Engineering a nanobody against trafficking protein particle complex subunit 2-like protein

The target was trafficking protein particle complex subunit 2-like protein from the Culex pipiens complex.

Target sequence: MCACVSIIGKDNSPLYIATANVDKEIELQYQVHASLDVIEEKCASSQKQNADGRELYLGLLNSTEIYKIYGYVTNTKVKFVIVIDSSNTSFRENEVRSMFRNLHSLYTDAVCNPFYIPGEPLTSKAFDSNVRNIITTN

Starting nanobody, numbered sequentially rather than by an antibody scheme: QVQLQESGGGLVQAGGSLRLSCAASGSISRIDYMGWYRQAPGKEREFVAAIYYNGTPRYADSVKGRFTISRDNAKNTVYLQMNSLKPEDTAVYYCAVLAYSPRYDLYWGQGTQVTVSS

Predicted structure:
């Protein structure tokens, strides 16, 4: 089961978080933030080695006894993080990649709203409902 | 390092109101998230309300319409206005803060008791 979906701005400010168990939300946000250094390191390595320059998915950032934490970064340096419960052995990397592509599409739709102020938290009810569908379907 | 000072708890009759405060002090460069959790005896800690750095609030379903979270950025203080209190709101209420000081860390208050009598 997906435990958390989070979006982090280029200045590392939290733009969005949705959790399957809201009682764990602040703990999960802390874990997400602790993984940002891994995101930065993977981004630096990818730029040096990837002449095509298009792989946004970063893969597994960190694994604990209870969580597997995956990362994805947009070309504008907005970071997406998905946290999977480690006991869920049915998740495969292709499913995580698909979740990130769906999240990126939802993010794009949300930030194209003319009333959205770039860099601010994402507060659209439609966006939140659609992200929570990613959490519950996976 | 960050220090959290909670206040405003107490004993109140059902239907009454209380206002909780949590003031964050210390060398703080940015507060990303301020919130309130509560824990009744023998139960797990549960989410009550939170406010993002831009002032956007979130509420647990059990408190929507009754509780209001707000913040005073000049004082690094978060408030929880609790109206129409019920006996099931009885718990220790904890302030929680995600902040840089100077390292990013999660800080918890010591808790303030709220008791709602029927």

All structures and effects described here came from computation, not from experiment.

The first mutant carried p.Tyr53Phe/p.Ala96Asp. Put simply, it was predicted to stick far less tightly than the starting design. Binder Tyr53, in CDR2, had rested against target Ser13 and Pro14 and hydrogen-bonded to the backbone of Gly119, while Ala96, in CDR3, had grazed target Ile26. The mutant could not be placed reliably on the target. Either losing the hydroxyl or putting a charge near a hydrophobic side chain might have been responsible. The starting design remained the incumbent.

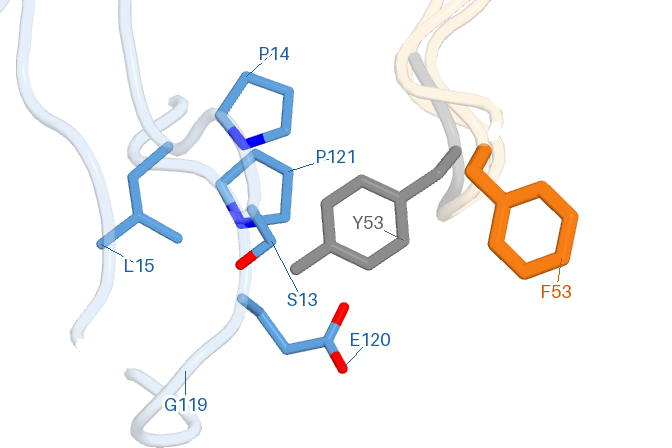
The p.Tyr53Phe site near target Ser13, Pro14 and Gly119, overlaid on the incumbent's pose, with the old side chain gray, the new one orange and target residues blue. In every panel, a dashed line is a polar contact in that particular model; the text goes by what most predictions agree on, which may be fewer bonds.

When p.Asn54Asp/p.Tyr100Ser/p.Tyr104Thr was introduced, the computed verdict was severe impairment. In CDR2, Asn54 had hydrogen-bonded to target Glu120, which an aspartate might repel. In CDR3, both tyrosines had lain against target His33, with Tyr104 also covering target Tyr30, so the small replacements probably sacrificed contact with this helix. No dependable complex emerged, and the effects could not be separated.

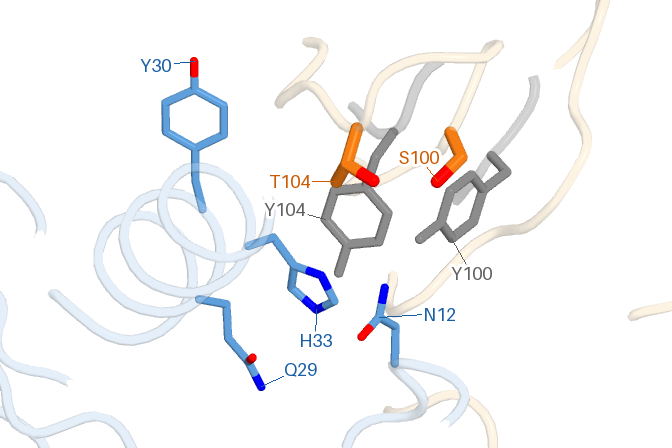
The p.Tyr100Ser/p.Tyr104Thr sites beside target Gln29, Tyr30 and His33.

The predicted outcome of p.Tyr104Trp for engagement of the target was a loss. The tryptophan kept the contact with target His33 but gave up Tyr30, and binder Leu98 exchanged target Ile26 for His33. Although binder Asp32 gained a hydrogen bond to target His33, the larger ring apparently fitted less well among these neighbours.

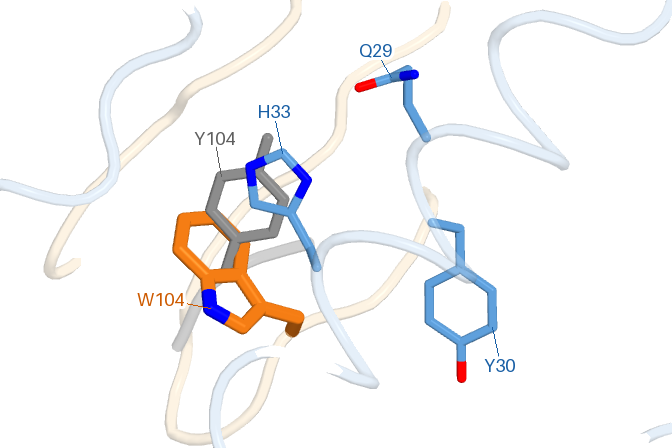
The p.Tyr104Trp site with target Gln29, Tyr30 and His33.

With p.Tyr100Val, the modelled interaction was essentially undisturbed. Valine made no consistent contact, whereas tyrosine had both touched and hydrogen-bonded to target His33. Binder Tyr104 picked up a hydrogen bond to that histidine, which may have compensated. The mutation was not retained.

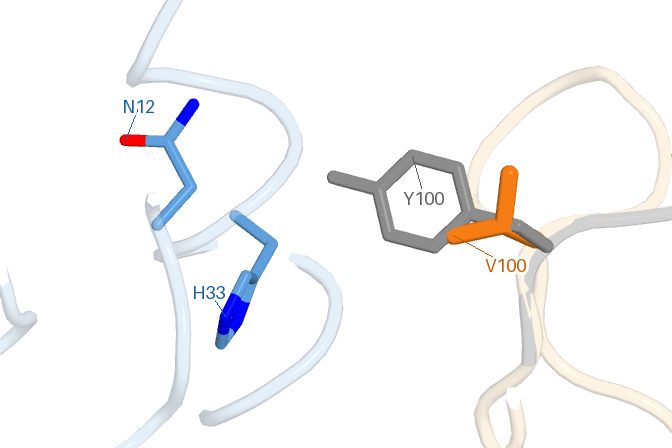
The p.Tyr100Val site with target Asn12 and His33.

Edited by p.Tyr100Arg, the binder was expected to bind about as strongly as before. Arginine traded the contacts with target His33 for a salt bridge to target Asp37. Since aromatic, small hydrophobic and charged residues fared alike, position 100 seemed permissive. The incumbent stayed.

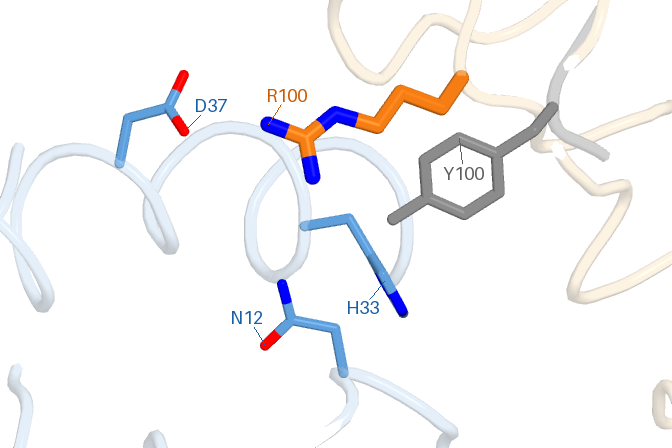
The p.Tyr100Arg site with target His33 and Asp37.

In short, p.Arg30Gly/p.Thr56Ser made the predicted grip much looser. In CDR1, Arg30 had hydrogen-bonded to the backbone of target loop residues Asp11 and Asn12, and in CDR2, Thr56 had touched target Thr123. Glycine cannot supply those side-chain bonds and makes a loop more flexible, while serine lacks threonine's methyl group. Either could have contributed, and the mutant's placement was too uncertain to tell.

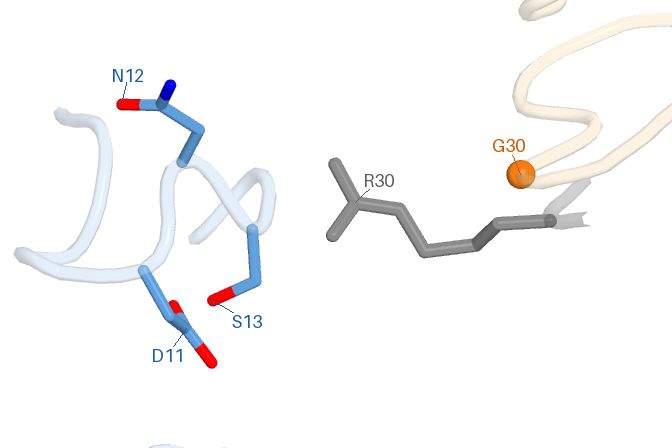
The p.Arg30Gly site beside target Asp11, Asn12 and Ser13.

On introducing p.Arg58His/p.Tyr104Arg, the predicted verdict was a large impairment. Arg58, in CDR2, had formed a salt bridge with target Glu25, despite lying near the like charge of target Arg132. A shorter, mostly neutral histidine would probably lose that bridge, while arginine at binder position 104 removed the ring that had met target Tyr30 and His33. No trustworthy arrangement was found.

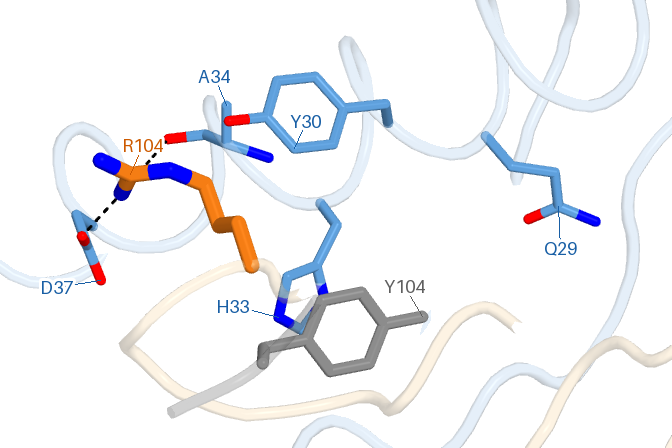
The p.Tyr104Arg site with target Tyr30, His33 and Asp37.

The computed result of p.Tyr33Lys/p.Asn54Ser was a heavy loss of engagement. Binder Tyr33, in CDR1, had hydrogen-bonded to target Glu25 and leaned on Ile26. Lysine could in principle pair with the glutamate but lacks a flat packing surface, and serine might fall short of Asn54's partner, target Glu120. Without a reliable complex, both explanations stayed tentative.

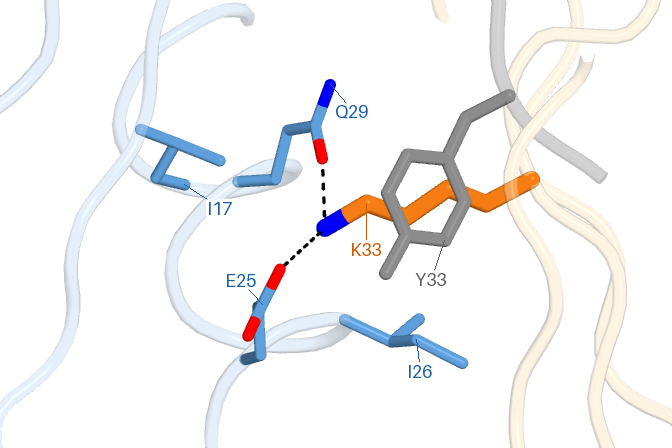
The p.Tyr33Lys site near target Glu25, Ile26 and Gln29.

Due to p.Tyr52Phe/p.Tyr104Arg, the modelled interaction was badly undermined, leaving no well-defined complex. Tyr52, in CDR2, had lain against target Ile17 and Pro121, as phenylalanine plausibly could too. Suspicion therefore fell on binder Arg104, now present in two severe losses, although it was never tested alone.

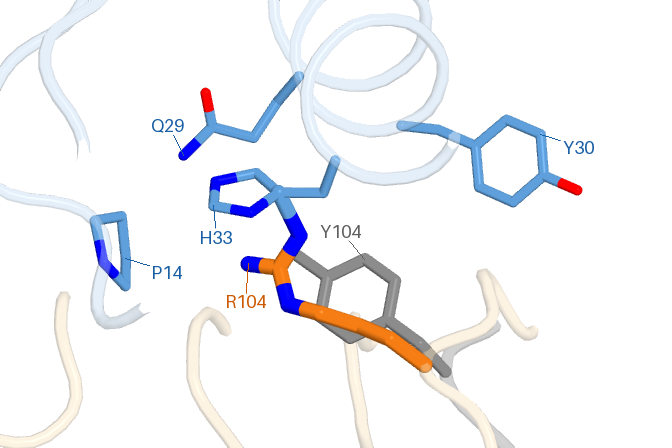
The p.Tyr104Arg site with target Gln29, Tyr30 and His33.

Once edited by p.Tyr33Gly/p.Tyr100Val/p.Asp105Glu, the binder was expected to bind far less strongly. Its position on the target became uncertain. Val100 had been tolerated alone, and Asp105 in CDR3 had only brushed target Tyr30. The likeliest cause was thus the removal of binder Tyr33 from target Glu25 and Ile26, though this was not isolated.

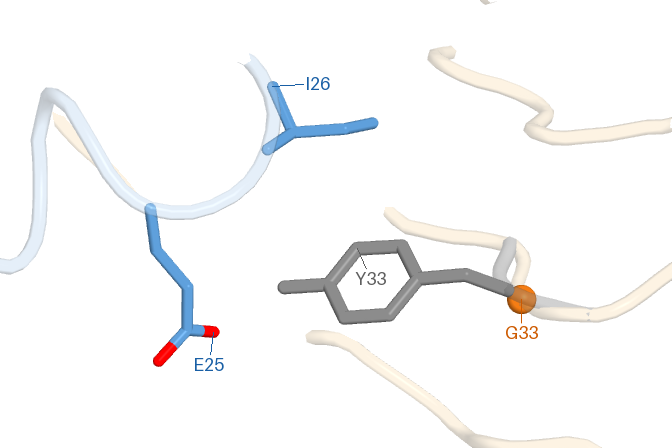
The p.Tyr33Gly site near target Glu25 and Ile26, overlaid on the incumbent's pose.

Put simply, p.Tyr104Trp/p.Leu106Ile made the binder stick more tightly in the prediction. In CDR3, Leu106 had reached only target Ile26, whereas Ile106 also met Glu27 and Tyr30. Trp104 now covered both target Tyr30 and His33, and binder Asp32 moved from target Pro14 to His33. Because tryptophan alone had been harmful, isoleucine made the difference in this pairing, perhaps because its branch, closer to the backbone, fitted the helix better. This mutant became the incumbent.

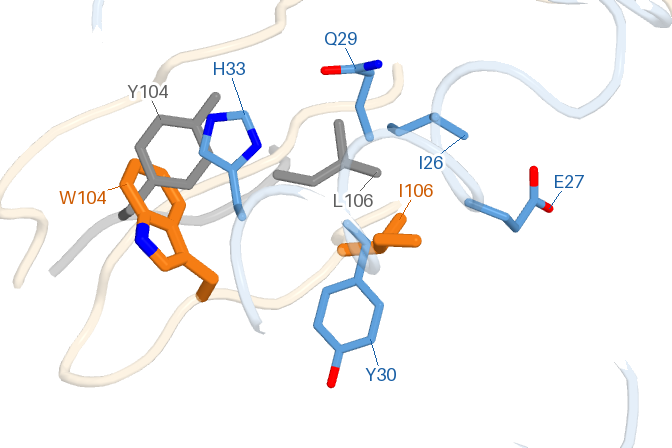
The p.Tyr104Trp/p.Leu106Ile sites along target Ile26, Glu27, Tyr30 and His33.

When p.Asp32Leu was added, the computed verdict was impairment. The CDR1 aspartate had touched and hydrogen-bonded to target His33. Leucine instead settled against target Pro14, Ile17 and Pro121, and the binder sat differently. The new hydrophobic contacts apparently did not repay that rearrangement, and the mutant was set aside.

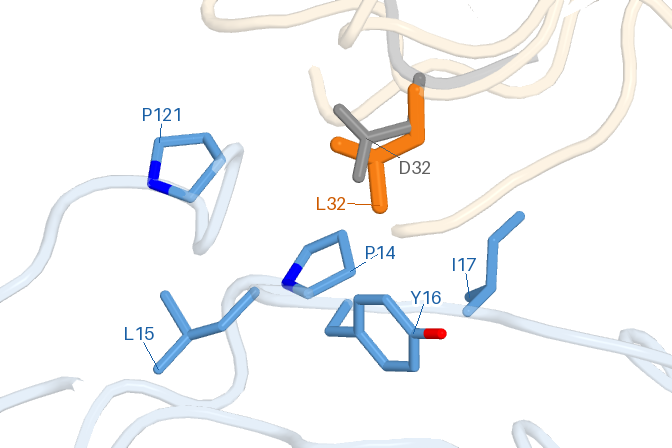
The p.Asp32Leu site near target Pro14, Ile17 and Pro121, with the incumbent overlaid on the mutant's pose.

The predicted outcome of p.Thr56Ile was an improvement. In the incumbent, Thr56 only skimmed target Pro121, whereas isoleucine packed against it. Replacing a hydroxyl with a larger hydrocarbon group probably suited the nonpolar proline ring. Framework Phe47 also gained packing against target Asp23. The mutation was carried forward.

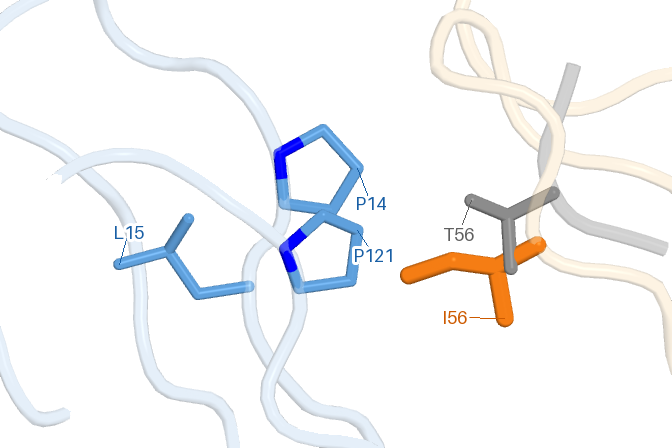
The p.Thr56Ile site with target Pro14, Leu15 and Pro121.

Due to p.Asp32Leu/p.Tyr53Phe/p.Asp105Gly, the modelled interaction was reinforced. This time Leu32 spanned target Pro14 and His33. Phe53 lay against target Ser13 and Pro14, whereas the incumbent's Tyr53 had no lasting contact, and binder Ile56 now also reached target Pro14 and Ile17. Gly105, like the aspartate, scarcely met target Tyr30. A shared hydrophobic patch around target Pro14 might explain why leucine now fitted, but no single mutation could be credited. All three entered the incumbent.

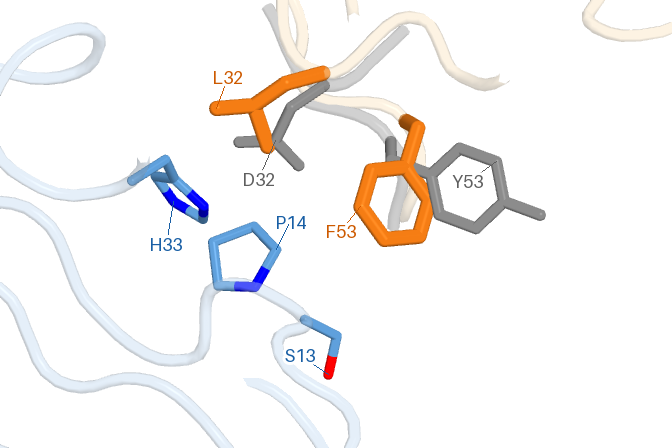
The p.Asp32Leu/p.Tyr53Phe sites with target Ser13, Pro14 and His33.

Edited by p.Arg58Thr/p.Leu98Arg, the binder was expected to bind much more weakly. No credible complex was obtained. Threonine could not preserve the salt bridge to target Glu25, and arginine put a charge where Leu98 of CDR3 had nestled against target Ile26, Gln29 and Tyr30. Either change could have been costly, and neither was kept.

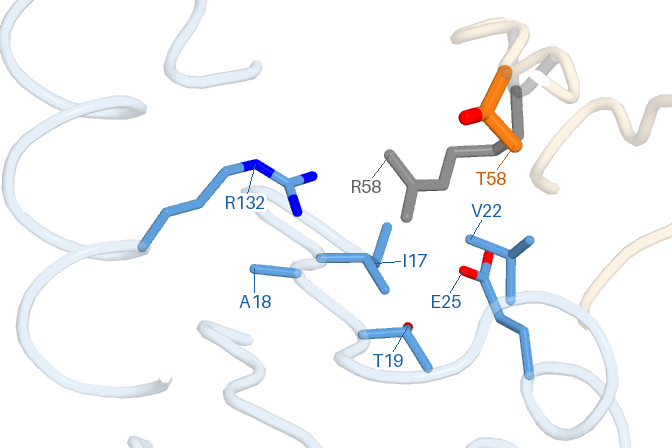
The p.Arg58Thr site near target Glu25 and Arg132, overlaid on the incumbent's pose.

The best design, predicted to bind far better than the start, therefore carried p.Asp32Leu/p.Tyr53Phe/p.Thr56Ile/p.Tyr104Trp/p.Asp105Gly/p.Leu106Ile.

Final sequence: QVQLQESGGGLVQAGGSLRLSCAASGSISRILYMGWYRQAPGKEREFVAAIYFNGIPRYADSVKGRFTISRDNAKNTVYLQMNSLKPEDTAVYYCAVLAYSPRWGIYWGQGTQVTVSS

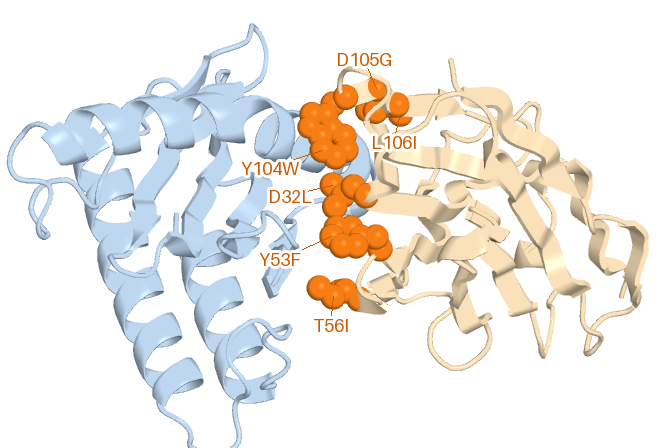
The whole final complex, with the target pale blue, the binder pale orange and side chains that differ from the start as orange spheres.

Overall, the predictions favored hydrophobic coverage of two target surfaces. The helix bearing Ile26, Tyr30 and His33 was met by aliphatic Leu98 and Ile106 and aromatic Tyr33, Tyr37 and Trp104 of the binder, with the tryptophan favored only alongside Ile106. The target region around Pro14, Ile17 and Pro121 suited nonpolar binder Leu32, Phe53 and Ile56 in combination. Polar links completed the interface: binder Arg58 and Tyr52 to target Glu25, binder Asn54 to the backbone of target Pro14, and the backbone of binder Phe47 to target Asp23.

Binder position 100 tolerated varied side chains. With the caveat that these changes appeared only in combinations, the predictions argued against charges at binder positions 96, 98 and 104, against removing the ring at 33, and against giving up Arg30, Asn54 or Arg58.